# Nanobody mutations against a nuclear transport factor 2 family protein

The target is a nuclear transport factor 2 family protein from Actinomycetes.

Target sequence: MDTIPTPIKNFLDAVNRHDPDALSALTADATVDDWGKKLTGITEITAWSNKEFAGSNPTLTITDVKNDGDASQGGSVTITGDWQSDWANGPSAFTFTLDGDKISSMTIRKG

Starting nanobody (VHH), numbered sequentially along the chain: EVQLVESGGGVVQPGGSLRLSCAASGFLFYRFAMHWVRQAPGKGPEWVSSIDNNGDTTLYADSVKGRFTISRDNSKNTLYLQMNSLRPEDTALYYCARTKSPYDDDLRDLDGFGYSSQGTLVTVSS

Computed backbone of the complex, before any changes:
Amino acid sequence: MDTIPTPIKNFLDAVNRHDPDALSALTADATVDDWGKKLTGITEITAWSNKEFAGSNPTLTITDVKNDGDASQGGSVTITGDWQSDWANGPSAFTFTLDGDKISSMTIRKG
Amino acid sequence: EVQLVESGGGVVQPGGSLRLSCAASGFLFYRFAMHWVRQAPGKGPEWVSSIDNNGDTTLYADSVKGRFTISRDNSKNTLYLQMNSLRPEDTALYYCARTKSPYDDDLRDLDGFGYSSQGTLVTVSS
């Protein structure tokens, strides 16, 4: 299991605390792809997160971490874990890219 | 709570068409594969068709291939079944179903369905 880059670890810890400021970890023009539901920019992502993601009382238990290159240099990090929430439960895979110390994209798929 | 509500059933003549709808609520519809199942009078349930979460993969029972089309609109939380060239043997109670988990890989597994609805009756008679 690879090391989780600090910006991503801090983000996921905030999501697990149900922190309303968790999305401050994202760039203003970040993208989220939630099982094909594509969201661009913090306004869309916040509305979605309040209902379906950080606002759905989640608990993510990480089971695997894979780096594909350096996430801050064009690579990515995939976090696999068990997701429990108000809406859906089961293995999930979160793939992140970074822009500096902030998250530029997050893609959610079946883990 | 998970809710699935079908509509669109009715009585049609052989060769006719119907479009069934299944309205979903209480879960993240766009994360789940969805299925149509039918039960003819005096028979057990029969899998009809499946569609994956984003609509890219569709599967059909041999008995309906070329006549039925499954589709979904994730923005409306609605599953559809377009039924063309209907035959008397298509007469059944049709219901939509969802697996217990969005992570189930087998789109045709009747035993994996954790949620289904009351159904809508389709009668094909001359």
């Amino acid at each position: 299991m690879d090391t989780i880059p600090t910006p991503i670890k801090n983000f996921l810890d905030a999501v697990n605390r149900h922190d309303p400021d968790a999305l401050s970890a994202l760039t203003a023009d970040a993208t989220v792809d939630d099982w094909g539901k594509k969201l661009t920019g913090i306004t869309e992502i916040t509305a979605w997160s309040n209902k379906e993601f950080a606002g759905s009382n989640p608990t993510l238990t990480i089971t695997d971490v894979k780096n594909d290159g350096d996430a801050s240099q064009g690579g990515s990090v995939t976090i696999t874990g068990d997701w429990q929430s108000d809406w859906a439960n089961g293995p999930s895979a979160f793939t992140f890219t970074l822009d500096g110390d902030k998250i530029s994209s997050m893609t959610i798929r079946k883990g | 709570e998970v809710q699935l509500v079908e509509s669109g059933g009715g009585v049609v003549q052989p060769g006719g068409s119907l479009r069934l709808s299944c309205a979903a609520s209480g879960f993240l519809f766009y994360r789940f594969a969805m299925h149509w199942v039918r039960q003819a009078p005096g028979k057990g349930p029969e899998w009809v068709s499946s569609i994956d979460n984003n609509g890219d993969t569709t599967l059909y029972a041999d008995s309906v291939k070329g006549r039925f089309t499954i589709s979904r609109d994730n923005s409306k939380n609605t599953l559809y079944l377009q039924m063309n060239s209907l035959r008397p043997e298509d007469t059944a109670l049709y219901y939509c179903a969802r697996t217990k988990s969005p992570y189930d890989d087998d789109l045709r597994d009747l035993d994996g369905f954790g949620y289904s609805s009351q159904g809508t009756l389709v009668t094909v008679s001359s």

All structures and binding effects here are model predictions, so experiments could give different answers.

## Step 1: N53D

N53D is computed to be strongly unfavorable compared with the starting design. The binder's N53 hydrogen bonds to the backbone of target W35, and with aspartate there, the nanobody has no reliable predicted placement. The two side chains are nearly the same shape, but aspartate trades the amide's hydrogen bond donor for a negative charge. The likely lesson is that this piece of backbone needs a neutral donor facing it. The starting design remains the current lead.

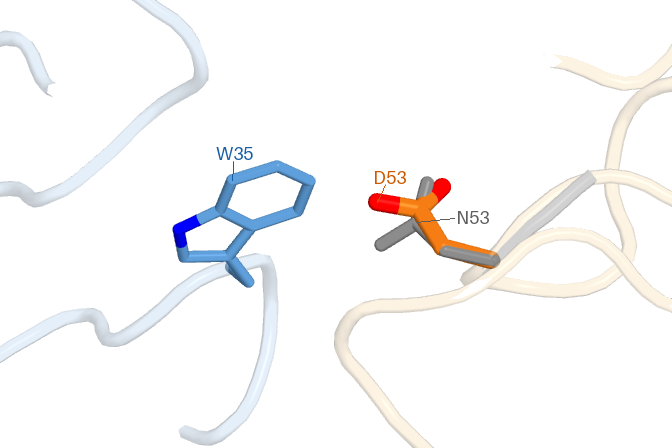
N53D overlaid on the earlier pose, with the old side chain in gray, the new one in orange and target W35 in blue. In every panel, a dashed line is a polar contact in that particular model; the text follows the consensus of the predictions, so the two can differ.

## Step 2: D105N

Replacing D105 with asparagine is computed to be unfavorable. The binder's aspartate forms a salt bridge with target K110, whereas the variant's position on the target is uncertain. An amide can still accept a hydrogen bond from lysine but cannot balance its charge, which suggests that the charge itself is useful here. D105 stays.

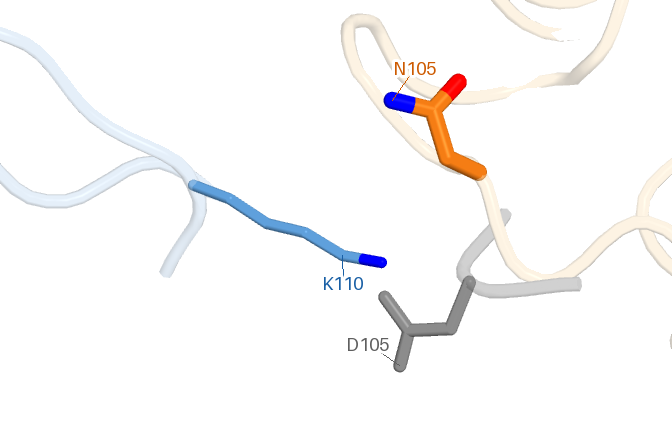
D105N on the binder, shown with target K110.

## Step 3: R31L

R31L is computed to be favorable and becomes the current lead. The binder's R31 makes a salt bridge with target D34 and rests against target W35. Leucine gives up the salt bridge and keeps the tryptophan contact.

Losing an ion pair can be a reasonable trade, because forming one means partly stripping water from both charges and restraining a flexible side chain. Leucine probably supplies the nonpolar surface that suits the W35 ring without those costs.

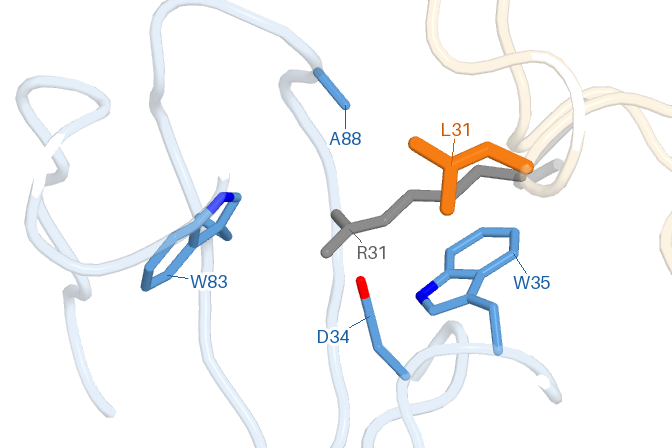
R31L with target residues D34, W35, W83 and A88.

## Step 4: Y30F

On the new lead, Y30F is computed to be strongly unfavorable. The binder's Y30 hydrogen bonds to target D34 and E52 and lies against both, as well as target K37. Phenylalanine keeps the ring and removes only the hydroxyl, yet the model can no longer settle on a binding mode. That points to the hydroxyl as an anchor between the acidic residues, and the tyrosine is kept.

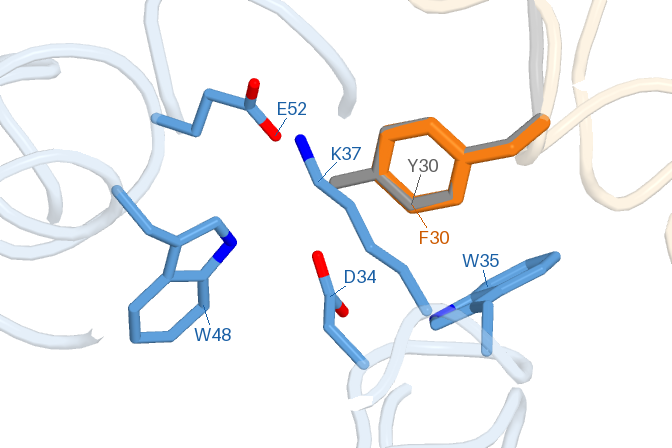
Y30F overlaid on the earlier pose, among target D34, W35, K37, W48 and E52.

## Step 5: P102L

Leucine in place of P102 is computed to be highly unfavorable, so the mutation is dropped. The binder's proline sits against target W35, while the leucine variant yields no dependable complex. Proline rings often stack well on aromatic side chains, and they also restrict the backbone. Leucine may fit the tryptophan less well, or loosen the loop that carries the binder's Y103 and D105. This step cannot separate those effects.

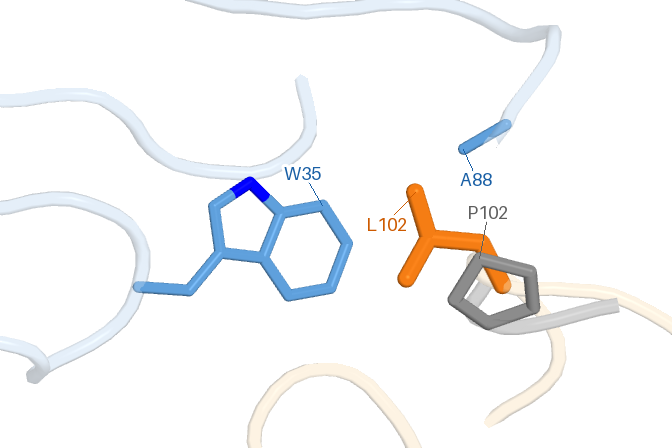
P102L overlaid on the earlier pose, with target W35 and A88.

## Step 6: L31I

The L31I mutation is computed to be favorable, and the current lead now carries I31. Both side chains touch target W35, so the contacts alone do not explain the gain. Isoleucine has the same size and similar hydrophobicity, but it branches closer to the backbone. It may meet the indole ring at a better angle or lose less freedom on binding.

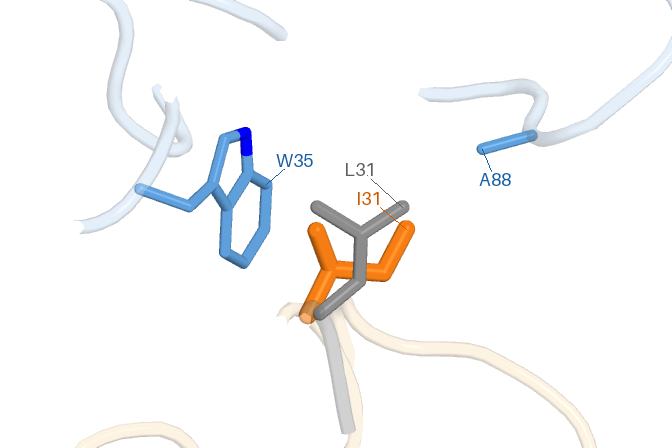
L31I next to target W35 and A88.

## Step 7: N54F

N54F is computed to be roughly neutral. The binder's N54 only grazes target W35 and G36, while phenylalanine makes fuller contact with both and reaches target R109. The extra contact brings no clear predicted benefit, perhaps because the ring stays partly exposed or suits the loop less well than asparagine. The current lead keeps N54.

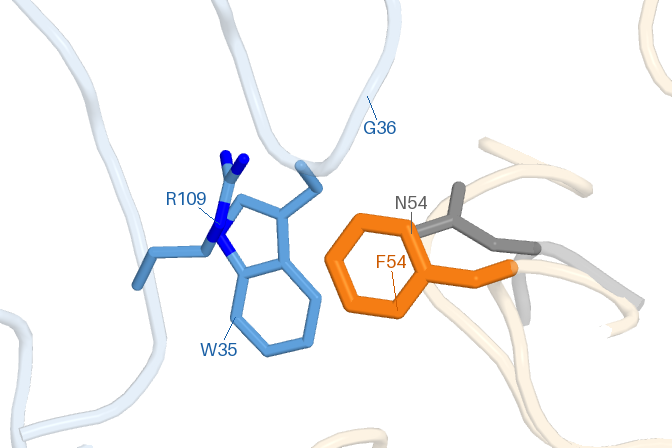
N54F with target W35, G36 and R109.

## Step 8: D105R

Reversing the charge with D105R is computed to be strongly unfavorable. The salt bridge to target K110 disappears, and arginine finds no lasting partner. The nanobody also shifts on the target, and its Y30 loses its packing against target E52.

Repulsion from K110 is a plausible cause. It fits the order seen at this position, where negative aspartate does best, neutral asparagine worse and positive arginine much worse. D105 is retained.

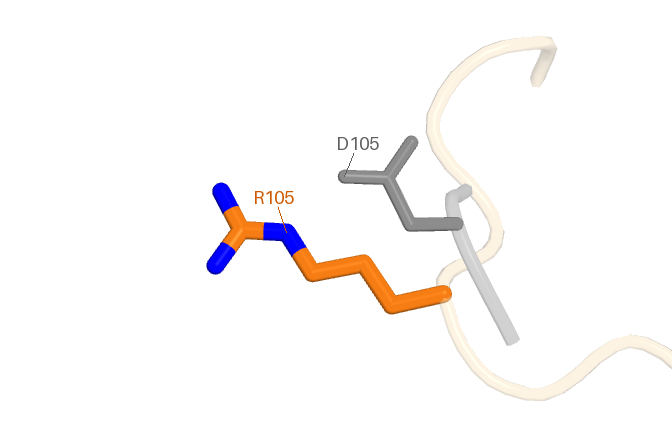
D105R with the old binder overlaid on the new pose and no target residue close enough to draw.

## Step 9: R108Y

The computed effect of R108Y is about neutral. Neither arginine nor tyrosine at this binder position makes a persistent contact with the target, which probably explains why so large a change in chemistry matters so little. The mutation is not carried forward.

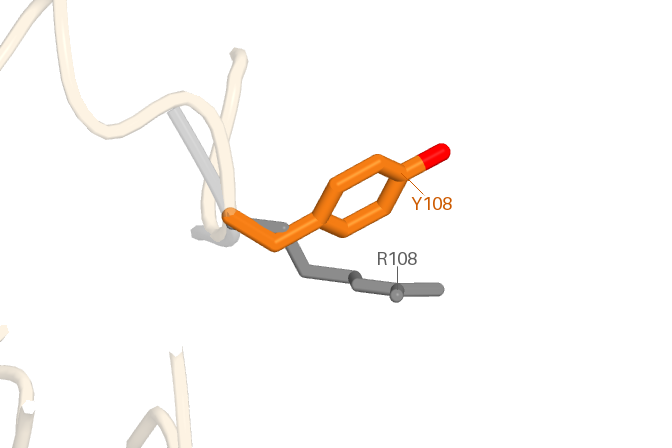
R108Y on the binder, with no target residue near enough to show.

## Step 10: L28Y

L28Y is computed to be very unfavorable. The binder's L28 nestles against target E52 and W87, and with tyrosine the model cannot place the nanobody with confidence. An aromatic ring can be a good partner for tryptophan, but this longer, more rigid side chain may not fit the available space. Leucine stays.

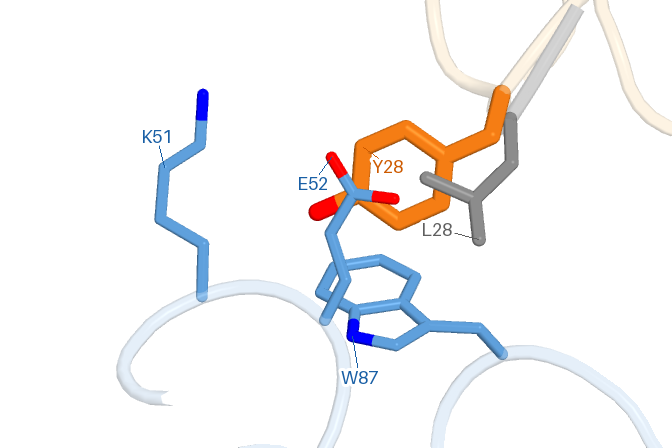
L28Y alongside target K51, E52 and W87.

## Step 11: T57D

Swapping T57 for aspartate is computed to make little difference, and the current lead is unchanged. Neither side chain engages the target consistently. Set beside N53D, this suggests that the nanobody can tolerate an added negative charge, and that the earlier penalty comes from where the charge is placed.

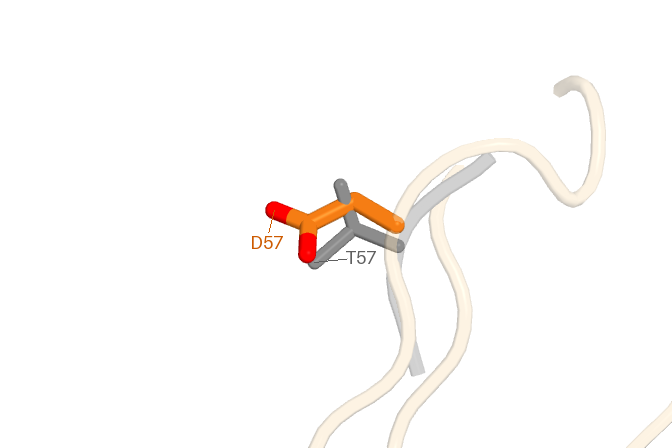
T57D on the binder, with no target residue within drawing range.

## Step 12: Y103V

Y103V is computed to be strongly unfavorable. The binder's Y103 spreads across target W35, N89, G90, P91 and K110 and hydrogen bonds to target S92. The valine variant has no trustworthy predicted pose. Valine is probably too short to cover that stretch of strand, and its side chain cannot form a hydrogen bond. Ring and hydroxyl go together here, so their separate contributions are unknown. Y103 remains.

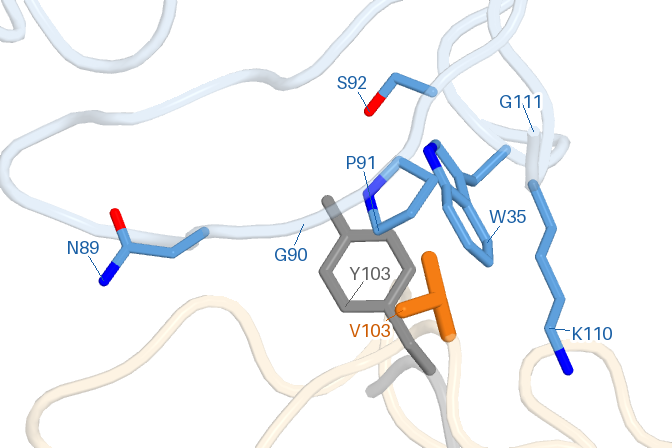
Y103V with target W35, N89, G90, P91, S92, K110 and G111.

## Step 13: Y30T

Threonine at binder position 30 is computed to be highly unfavorable and is not kept. In the current lead, Y30 hydrogen bonds to target D34 and E52 and fits against target D34, W35, K37 and E52. With Y30T, no clear binding mode emerges. Threonine has a hydroxyl, but holds it close to the backbone, probably out of reach of the acids, and it lacks the ring's broad surface.

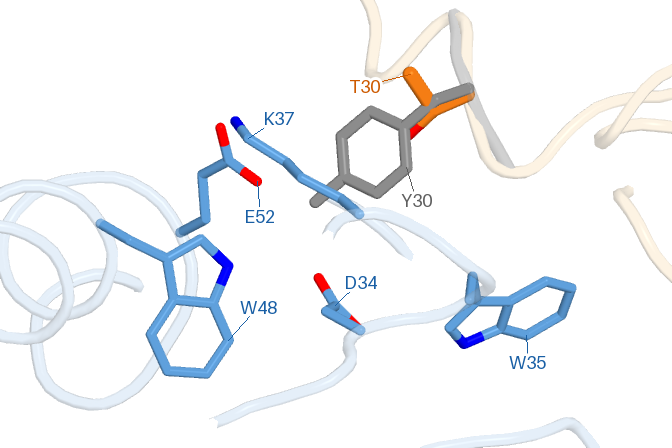
Y30T overlaid on the earlier pose, with target D34, W35, K37, W48 and E52.

## Step 14: L28V

Shortening L28 to valine is computed to be unfavorable. Valine still touches target E52 and W87, and the binder's Y30 even gains a hydrogen bond to target W48, so the contacts give no obvious reason for the loss. Valine may simply fill the space less snugly. Together with L28Y, this suggests a preference for a medium-sized side chain, and the current lead keeps leucine.

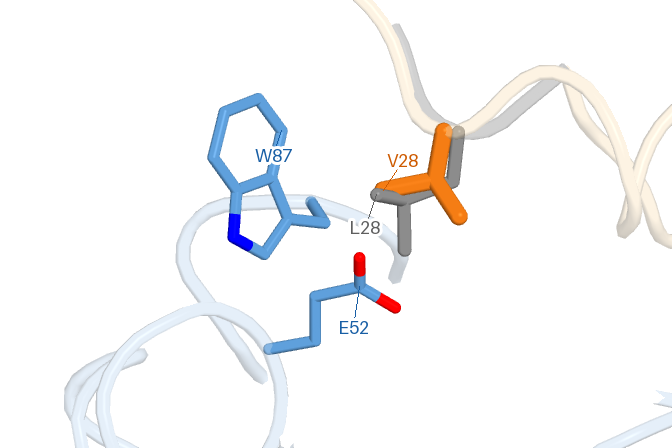
L28V beside target E52 and W87.

## Step 15: I31D

I31D is computed to be strongly unfavorable. The binder's isoleucine lies against target W35, while the aspartate variant cannot be positioned reliably. Aspartate offers little nonpolar surface and would put a negative charge near target D34.

A need for hydrophobic contact fits the whole series at this position. Isoleucine and leucine do best, arginine can contribute its aliphatic stem, and aspartate has the least to offer. I31 stays.

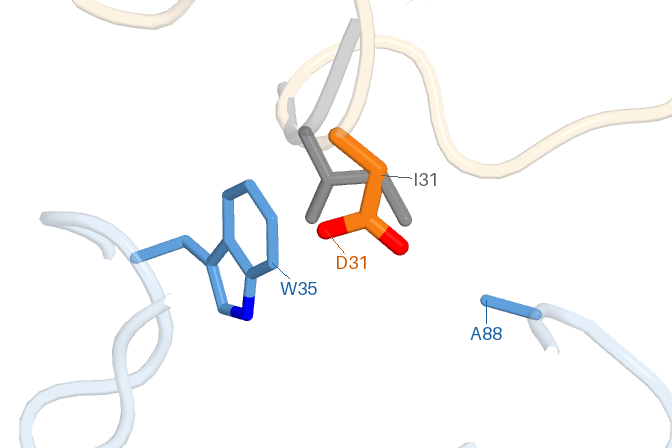
I31D overlaid on the earlier pose, near target W35 and A88.

## Step 16: F27W

Enlarging the ring with F27W is computed to be unfavorable. The binder's F27 only brushes target W87, and tryptophan does the same, leaving the result unexplained by contacts. The larger ring could disturb the loop that presents the binder's L28, Y30 and I31. The mutation is set aside.

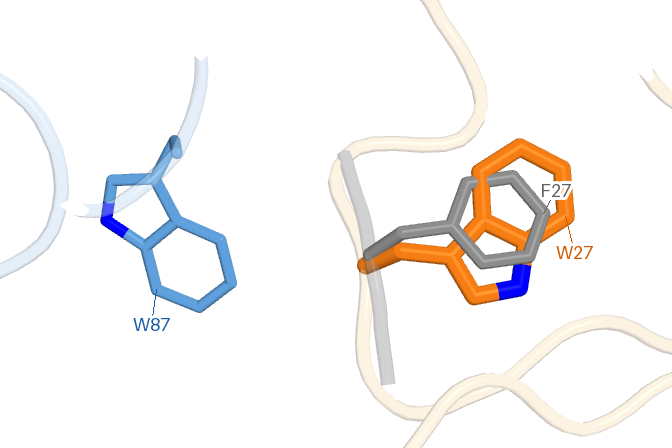
F27W shown with target W87.

## Step 17: Y30Q

For Y30Q, the effect is computed to be strongly unfavorable, and Y30 is retained. The tyrosine's hydrogen bonds to target D34 and E52, and its packing across target D34, W35, K37 and E52, give way to an uncertain complex. Glutamine can donate hydrogen bonds but is shorter and more flexible. Since phenylalanine and threonine also fare badly, the site appears to need both the ring and a donor at its tip.

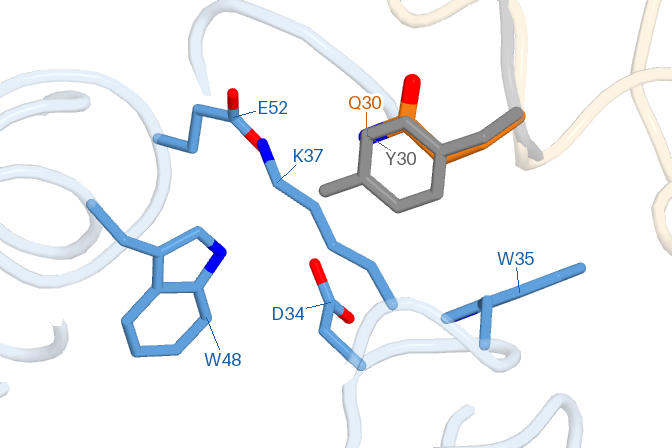
Y30Q overlaid on the earlier pose, surrounded by target D34, W35, K37, W48 and E52.

## Step 18: F27P

F27P is computed to be unfavorable and is not adopted. Where the binder's phenylalanine skims target W87, proline sits against both W87 and target E52, and the binder's Y30 gains a hydrogen bond to target W48. These added contacts do not account for the result. With tryptophan also doing worse, one possibility is that phenylalanine best supports the shape of the binder's own loop.

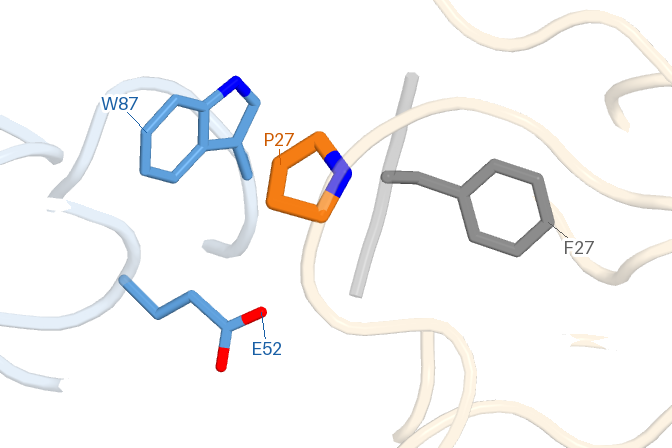
F27P with target E52 and W87, the old binder overlaid on the new pose.

## The final design and what the target wants

The best design is the one from step 6, which differs from the start only by R31I, reached through R31L and then L31I. It is computed to be much more favorable than the starting nanobody, with moderate confidence in its predicted interface.

Final sequence: EVQLVESGGGVVQPGGSLRLSCAASGFLFYIFAMHWVRQAPGKGPEWVSSIDNNGDTTLYADSVKGRFTISRDNSKNTLYLQMNSLRPEDTALYYCARTKSPYDDDLRDLDGFGYSSQGTLVTVSS

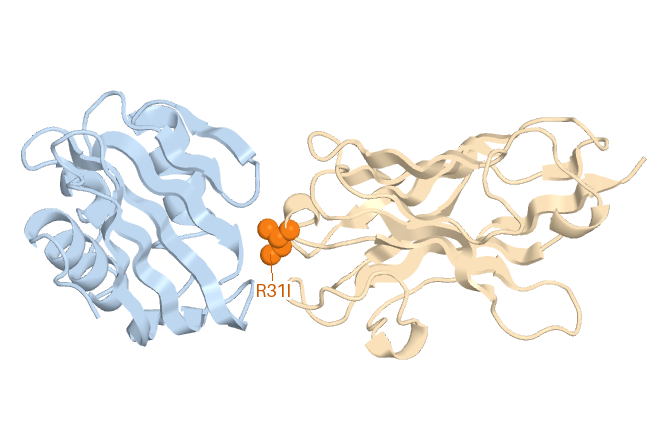
The whole final complex, with the target in pale blue, the binder in pale orange and the R31I side chain as orange spheres.

The predictions favor a binder that gathers around target W35. That means a branched hydrophobic residue at binder position 31, with isoleucine the best of those tried, proline at 102, and asparagine at 53 to hydrogen bond with the W35 backbone. They also favor tyrosine at 30, linking target D34 and E52, and at 103, covering target N89 to P91 and bonding to S92. Leucine at 28 suits the surface formed by target E52 and W87, and aspartate at 105 pairs with target K110.

On the binder, the predictions argue against aspartate at 31 or 53, removing or reversing the charge at 105, resizing L28, and the replacements tried for F27, Y30, P102 and Y103. The mutations at 54, 57 and 108 make little computed difference. Adding contacts is no guarantee of better predicted binding here, as the gains come from matching the chemistry and shape of one side chain to target W35, even at the price of a salt bridge.